# Editing a nanobody against a biotin-requiring enzyme

The target is a biotin-requiring enzyme from Actinomycetes, or possibly one domain of it.

Target sequence: MTELLFPALGRRPAGRSPVRGVLVRWLAADGSAVHVGDRLAEVRSAGDLVGWVPALATGTLWHQVRAGEVLCAGAVVGLID

Starting nanobody, numbered sequentially along the chain: QVQLVESGGGLVQAGGSLRLSCAASGFTFPPLIMYWYRQAPGKEREWVAAINVLGGTTRYADSVKGRFTISRDNAKNTVYLQMNSLKPEDTAVYYCNVLLRDSSGRSQSYWGQGTQVTVSA

Folding the sequences together gives this model.
């Protein structure tokens, strides 16, 4: 079981609260087979930086958040088993 | 404390049906993924089916596709396995396994005690 985390986007000053962002959409379907390096979700920070969640393992992707959910870096967004 | 109680196993003739249940309790956050596994005597435990609590997507091992159906009742935190067209090869102890988020925010897996299913020819 591999946990997929909402990525750190951009720089934040020391001692400040974590920057919030949003999981904009899933690029791979729930329950689908994925491979290491696949882009699984598009994400956006409050500062308009765009990024993605990569597959960290090969296996079955399980969504753990819905598209549109507001998250901080390090929140678990998905699982690969 | 997390508790998983499987039930519904028994002796059934080939071609018959059984429905297994797994009642989950004792957790702070809802289950993430719920699974059925089985272990025949002298063999390694094998995965049978999975359901994602978020959205209800299901997956099945090839050996049971079309015969078994996993489902859950969110209000009861219970997962089911409907087993149809049973074969002697389905004879095993069936285990419920749930993935839960612990207090640190990381995922952790818990196992039930198992329920015996015996399919006679």
């Amino acid at each position: 079981m591999t946990e997929l985390l909402f990525p750190a986007l951009g720089r934040r000053p020391a001692g400040r609260s974590p920057v919030r962002g949003v999981l904009v959409r899933w690029l791979a379907a729930d329950g689908s087979a994925v491979h290491v390096g696949d882009r699984l979700a598009e994400v956006r920070s409050a500062g308009d930086l765009v990024g993605w969640v990569p597959a960290l393992a090969t296996g079955t992707l399980w969504h753990q958040v819905r598209a549109g959910e507001v998250l901080c870096a390090g929140a678990v967004v998905g699982l690969i088993d | 404390q997390v508790q998983l109680v499987e039930s519904g196993g028994g002796l059934v003739q080939a071609g018959g049906s059984l429905r297994l249940s797994c009642a989950a309790s004792g957790f702070t956050f809802p289950p993430l993924i719920m699974y059925w596994y089985r272990q025949a005597p002298g063999k390694e435990r094998e995965w049978v089916a999975a359901i994602n609590v978020l959205g209800g997507t299901t997956r099945y091992a090839d050996s049971v596709k079309g015969r078994f159906t996993i489902s859950r009742d969110n209000a009861k935190n219970t997962v089911y396995l409907q087993m149809n067209s049973l074969k002697p090869e389905d004879t095993a102890v069936y285990y419920c396994n749930v993935l839960l988020r612990d207090s640190s925010g990381r995922s952790q897996s818990y196992w039930g005690q198992g329920t015996q299913v015996t399919v006679s020819a």

All structures and changes in binding described here are computed, not measured.

## R59S

Does the R59S variant, edited in CDR2, enhance binding to the target?

Prediction: No, binding is about the same. The binder's R59 hydrogen-bonds to the backbone of target G31 and rests against target W62. Serine gives up the bond but still touches W62, while binder Y35 gains packing against target D81. The bond to G31 therefore seems dispensable. The starting design remains the incumbent, the best design so far.

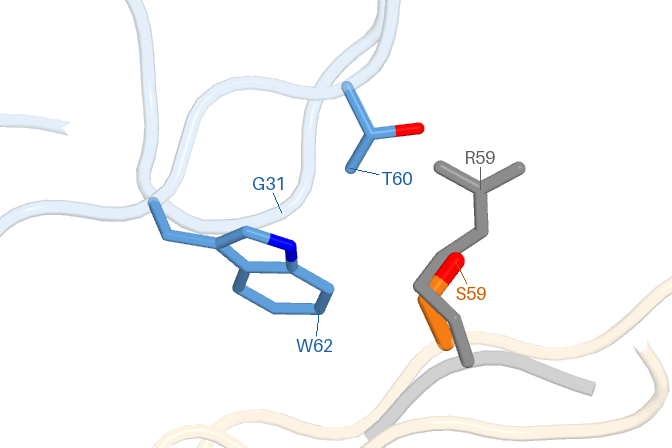
R59S beside target G31, T60 and W62, with the old side chain in gray, the new one in orange and target residues in blue. Throughout, dashed lines are the polar contacts of just the one model drawn; some don't hold up in repeat predictions, and the text doesn't count them.

## L32A, L54V and L99F

What happens to binding when the binder carries L32A in CDR1, L54V in CDR2 and L99F in CDR3?

Prediction: Binding probably deteriorates sharply. In the incumbent, L32 meets target Q64, L54 lies along target H63 to R66, and L99 touches target M1. The variant cannot be placed reliably on the target. Shortening two leucines may leave gaps, and phenylalanine may crowd M1, but these effects cannot be separated.

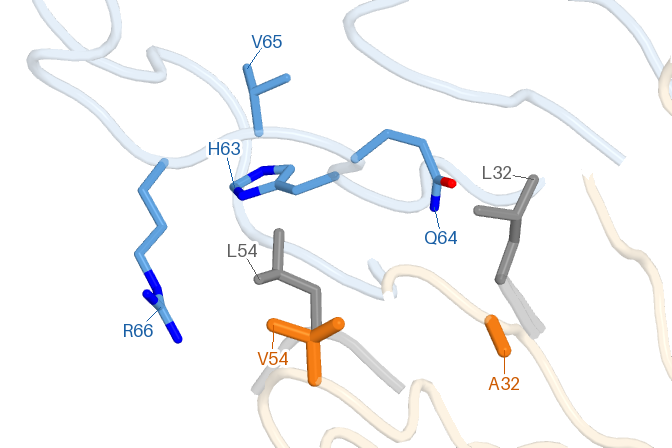
L54V and L32A with target H63, Q64, V65 and R66.

## R59M

Would R59M, in CDR2, be a gain or a loss for binding?

Prediction: A large loss. Methionine cannot replace arginine's hydrogen bond to target G31, and no dependable complex emerges. Yet serine loses the same bond harmlessly, so the contacts do not explain this result.

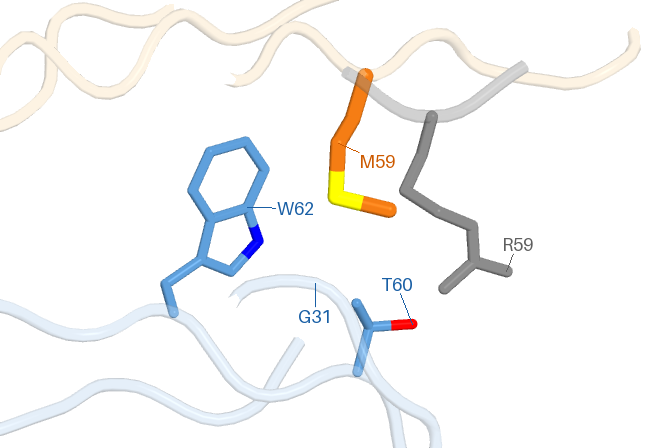
R59M with target G31, T60 and W62.

## L54F, L99I and L100S

Is it true that L54F in CDR2, with L99I and L100S in CDR3, would leave binding unaffected?

Prediction: No, binding would rise. The binder's F54 covers target H63, Q64, V65 and R66, as leucine does, and I99 still meets target M1. Binder position 100 has no lasting contact before or after. Elsewhere, binder Y35 gains a hydrogen bond to target W62 and packing against D81. A broad aromatic ring may fit the H63 to R66 stretch better, though no single edit can be credited. All three carry forward in the new incumbent.

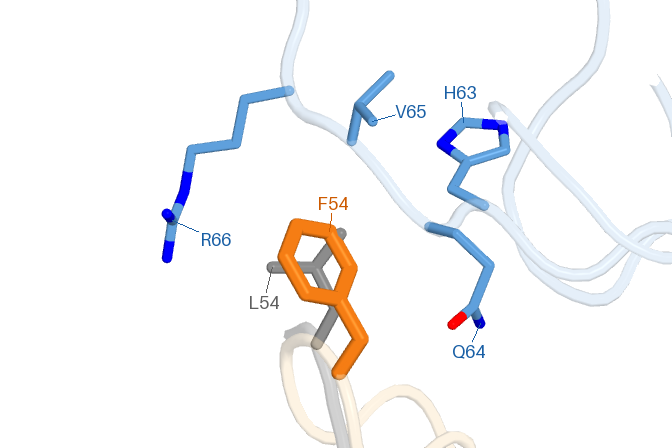
L54F with target H63, Q64, V65 and R66.

## G55S

Would you expect G55S, in CDR2, to loosen the binder's hold on the target?

Prediction: No, it tightens it. Glycine makes no consistent contact here, whereas serine hydrogen-bonds to target D30. A small hydroxyl group suits an exposed carboxylate, and it probably reinforces the bonds that binder N52 and T57 make to the same residue. S55 joins the incumbent.

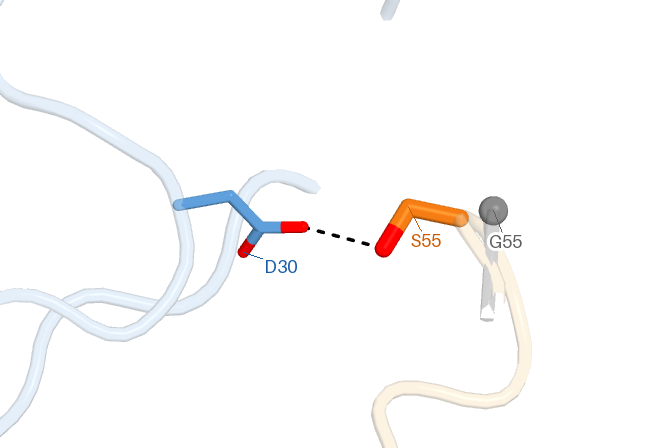
G55S with target D30.

## S55R

Does the S55R variant, at that same CDR2 position, enhance binding?

Prediction: No, it greatly reduces binding. Arginine lies against target D30 and H63, but it loses serine's hydrogen bond and brings a positive charge close to target R66. Binder Y35 also loses its bond to target W62, and binder F54 its contact with H63. Repulsion and bulk probably outweigh any attraction to D30. The incumbent keeps serine.

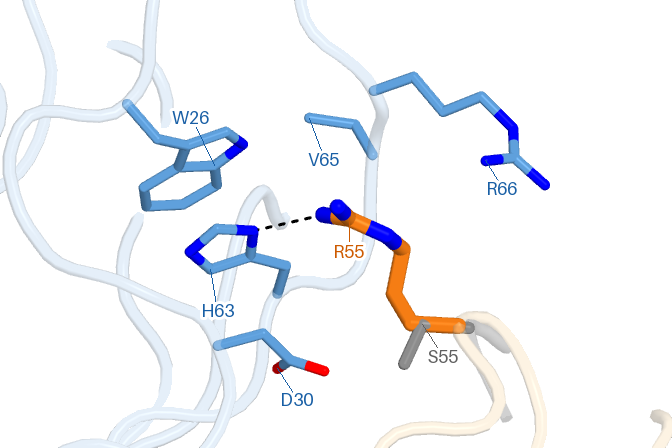
S55R with target W26, D30, H63, V65 and R66.

## L32Q and R101S

What happens to binding with L32Q in CDR1 and R101S in CDR3?

Prediction: Binding probably becomes much weaker. In the incumbent, L32 now sits against target L79, a contact that glutamine preserves. Binder R101 forms a salt bridge with target E3 and leans on V76, while serine only grazes E3. The bond from binder Y35 to target W62 also disappears. The missing salt bridge is a plausible cause, although a polar glutamine beside L79 may contribute.

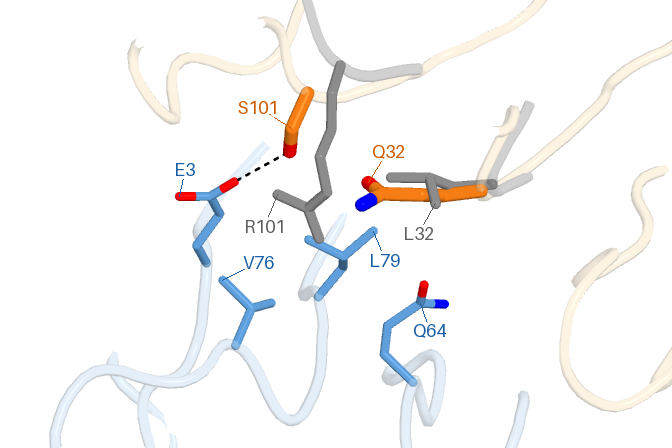
L32Q and R101S with target E3, Q64, V76 and L79.

## I33Y, N52S and S107L

Would I33Y in CDR1, N52S in CDR2 and S107L in CDR3 together be a gain or a loss?

Prediction: A heavy loss. The incumbent's I33 and N52 both press against target W62, and N52 also hydrogen-bonds to target D30 and the H63 backbone. Binder S107 bonds to target E3. The variant's placement is too uncertain to show new contacts. Tyrosine may be too large beside W62, or serine too short to stand in for asparagine, but no edit can be singled out.

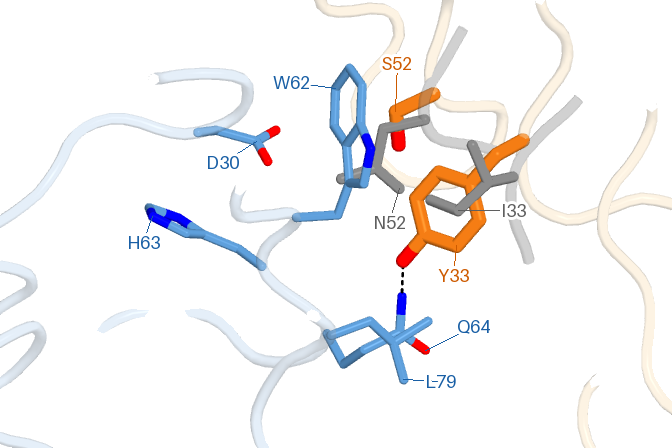
I33Y and N52S with target D30, W62, H63, Q64 and L79.

## I33L, A50M and N52K

Is it true that I33L in CDR1, with A50M and N52K in CDR2, would leave binding unaffected?

Prediction: No, binding would drop steeply. All three original side chains nestle against target W62, and with them replaced no convincing bound arrangement appears. Methionine and lysine are longer than the residues they replace and may overfill the space around the tryptophan. Lysine is also unlikely to reproduce asparagine's bonds to target D30 and H63.

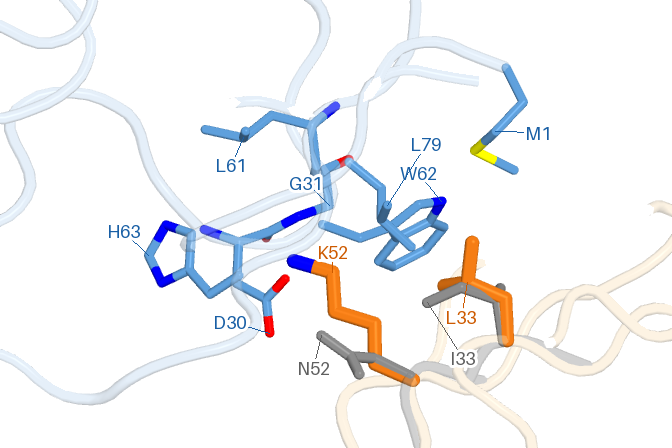
N52K and I33L, laid onto the incumbent's pose, with target residues including D30, W62 and H63.

## R106W

Would you expect R106W, in CDR3, to loosen the binder's hold?

Prediction: Yes, it loosens it greatly. The binder's R106 only brushes target E3, yet the tryptophan variant has no reliable position on the target. So faint a contact does not explain the loss. Arginine might support the loop's shape or supply useful charge near E3.

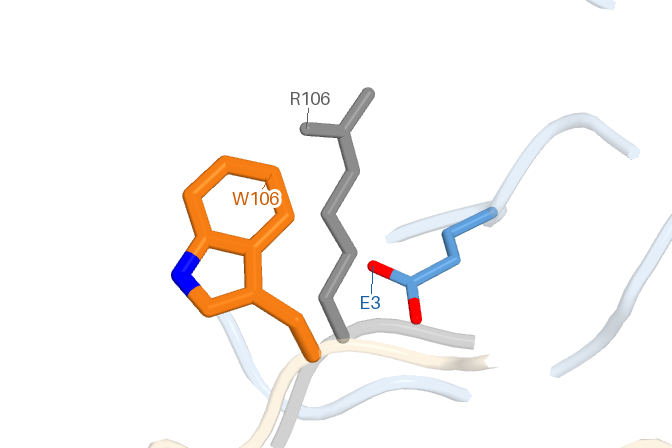
R106W with target E3.

## Y35M, F54D and R106K

Does the variant with Y35M in CDR1, F54D in CDR2 and R106K in CDR3 enhance binding?

Prediction: No, it reduces binding severely. The binder's D54 gains a salt bridge with target R66 but gives up the ring's packing along H63 to R66. Binder M35 loses tyrosine's hydrogen bonds to target W62 and D81 and scarcely reaches D81. Binder K106, like arginine, just skims target E3. The new charge pair apparently cannot repay the lost packing and hydrogen bonds.

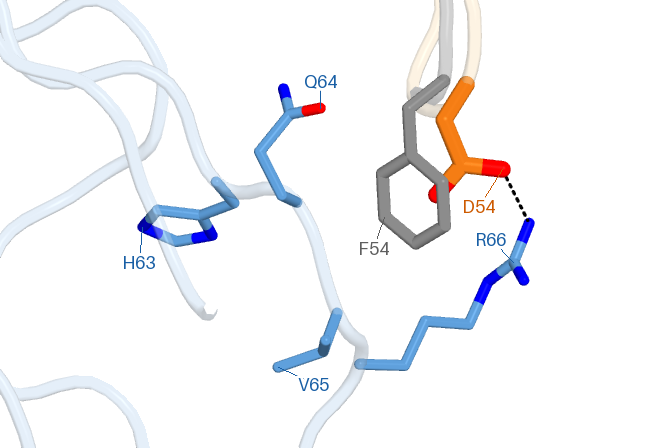
F54D with target H63, Q64, V65 and R66.

## F54G, T57S and I99M

What happens to binding when the binder carries F54G and T57S in CDR2 and I99M in CDR3?

Prediction: Binding probably deteriorates a great deal. The incumbent's F54 covers target H63 to R66, its T57 both touches and hydrogen-bonds to target D30, and its I99 meets target M1. The variant yields no trustworthy complex. Removing the whole ring is the most drastic change and a likely cause, though the milder edits may add to it.

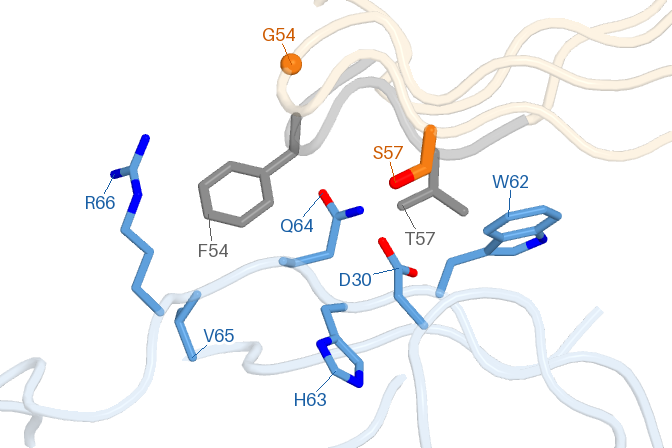
F54G and T57S, laid onto the incumbent's pose, with target D30 and W62 to R66.

## F54W and S107R

Would F54W in CDR2 with S107R in CDR3 be a gain or a loss?

Prediction: A loss. Tryptophan covers the same target stretch, H63 to R66, as phenylalanine. At binder position 107, arginine trades serine's hydrogen bonds to target E3 for a salt bridge and also reaches target M1 and L79. These contacts look favorable and do not account for the result. The larger ring may fit less well, or arginine's charge may be poorly suited beside nonpolar M1 and L79.

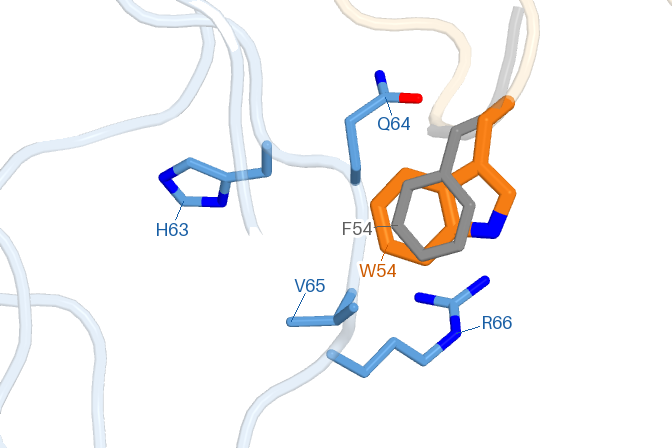
F54W with target H63, Q64, V65 and R66.

## F54R and T57G

Is it true that F54R and T57G, both in CDR2, would leave binding unaffected?

Prediction: No, binding would fall sharply. No well-defined complex is found, so any explanation rests on the incumbent's contacts. Arginine would put a positive charge where the ring lies against target R66, and glycine would remove threonine's hydrogen bond and packing with target D30. Either could be costly.

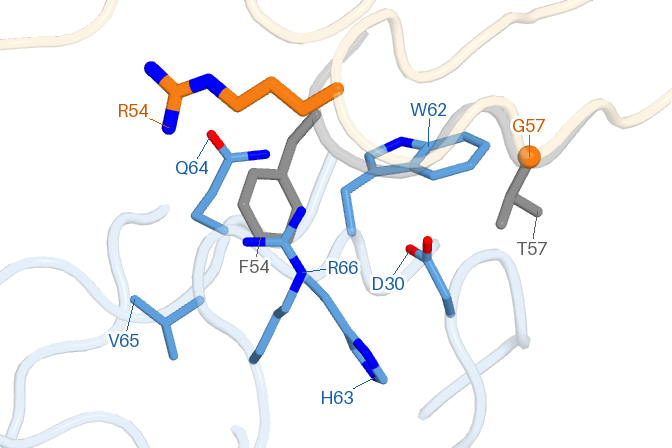
F54R and T57G, laid onto the incumbent's pose, with target D30 and W62 to R66.

## R101S and S107P

Would you expect R101S and S107P, both in CDR3, to loosen the binder's hold?

Prediction: Yes, by a wide margin. The binder's S101 loses arginine's salt bridge to target E3 and its contact with V76. Binder P107 touches target M1 and E3, but it has neither a hydroxyl nor a backbone NH, and serine's hydrogen bonds to E3 vanish. Both variants containing R101S fare much worse, which points to the salt bridge without isolating it.

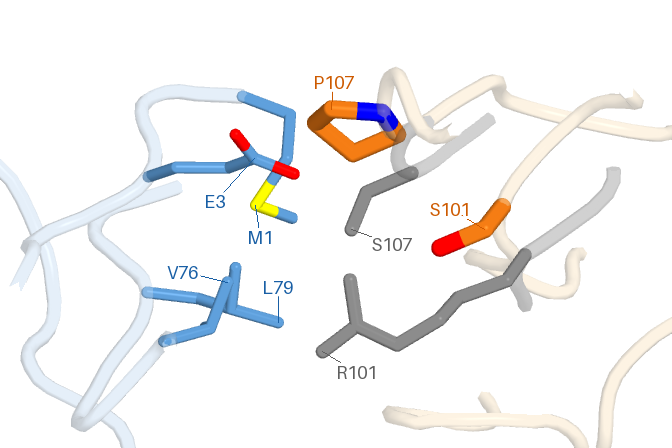
S107P and R101S with target M1, E3, V76 and L79.

## S107L and Q108R

Does the variant with S107L and Q108R, both in CDR3, enhance binding?

Prediction: Yes, it enhances binding. Leucine gives up serine's hydrogen bonds to target E3 but settles against target M1, E3 and L79. Binder R108 lightly touches M1, where glutamine has no stable contact. Nonpolar packing against M1 and L79 is a plausible source of the gain, though Q108R may help. The earlier loss with S107L thus probably reflects its companions, I33Y and N52S. Both CDR3 edits enter the incumbent.

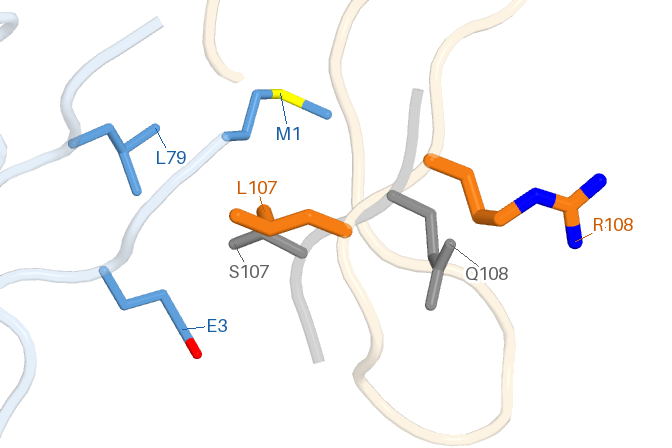
S107L and Q108R with target M1, E3 and L79.

## N52R

What happens to binding when the binder carries N52R in CDR2?

Prediction: Binding probably weakens drastically. The binder's N52 fits against target W62 while hydrogen-bonding to target D30 and the H63 backbone. With arginine, the binder finds no clear seat on the target. Arginine could in principle pair with D30, but it is probably too long for a site that a compact amide fills. The incumbent stands.

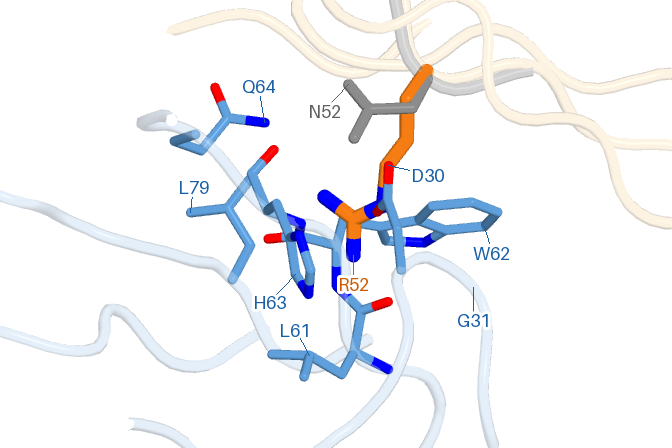
N52R, laid onto the incumbent's pose, with target residues including D30, W62 and H63.

## The final design

The best design overall carries L54F, G55S, L99I, L100S, S107L and Q108R. It is predicted to bind far better than the starting nanobody, and its interface is modelled with confidence.

Final sequence: QVQLVESGGGLVQAGGSLRLSCAASGFTFPPLIMYWYRQAPGKEREWVAAINVFSGTTRYADSVKGRFTISRDNAKNTVYLQMNSLKPEDTAVYYCNVISRDSSGRLRSYWGQGTQVTVSA

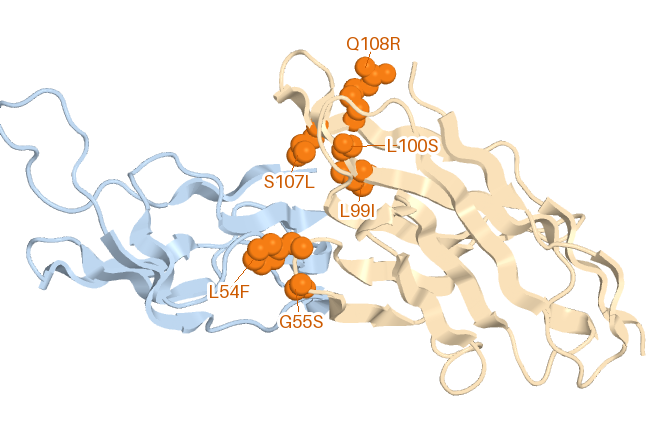
The whole final complex, with the target in pale blue, the binder in pale orange and side chains that differ from the start as orange spheres.

## What does this target want from a binder?

Around target W62, the predictions favor keeping the binder's compact I33, A50 and N52, with Y35 hydrogen-bonding to target W62 and D81. At target D30 they favor small, neutral hydrogen-bond donors: binder N52, S55 and T57. Of the improvements, only G55S is shown by an edit made alone.

Along target H63 to R66, the favored designs place phenylalanine at binder position 54, although that position always changes alongside others. In CDR3, they pair binder R101 with target E3, set I99 against target M1, and lay L107 across target M1 and L79.

The predictions disfavor arginine at binder positions 52 and 55, tryptophan at 106, and methionine at 59, where serine is tolerated. They also disfavor combinations that add bulk around target W62, remove binder Y35 or R101, or make position 54 small or charged. Variants that gain a salt bridge still lose predicted affinity, which suggests that on this surface a side chain's size and fit matter at least as much as a nearby opposite charge.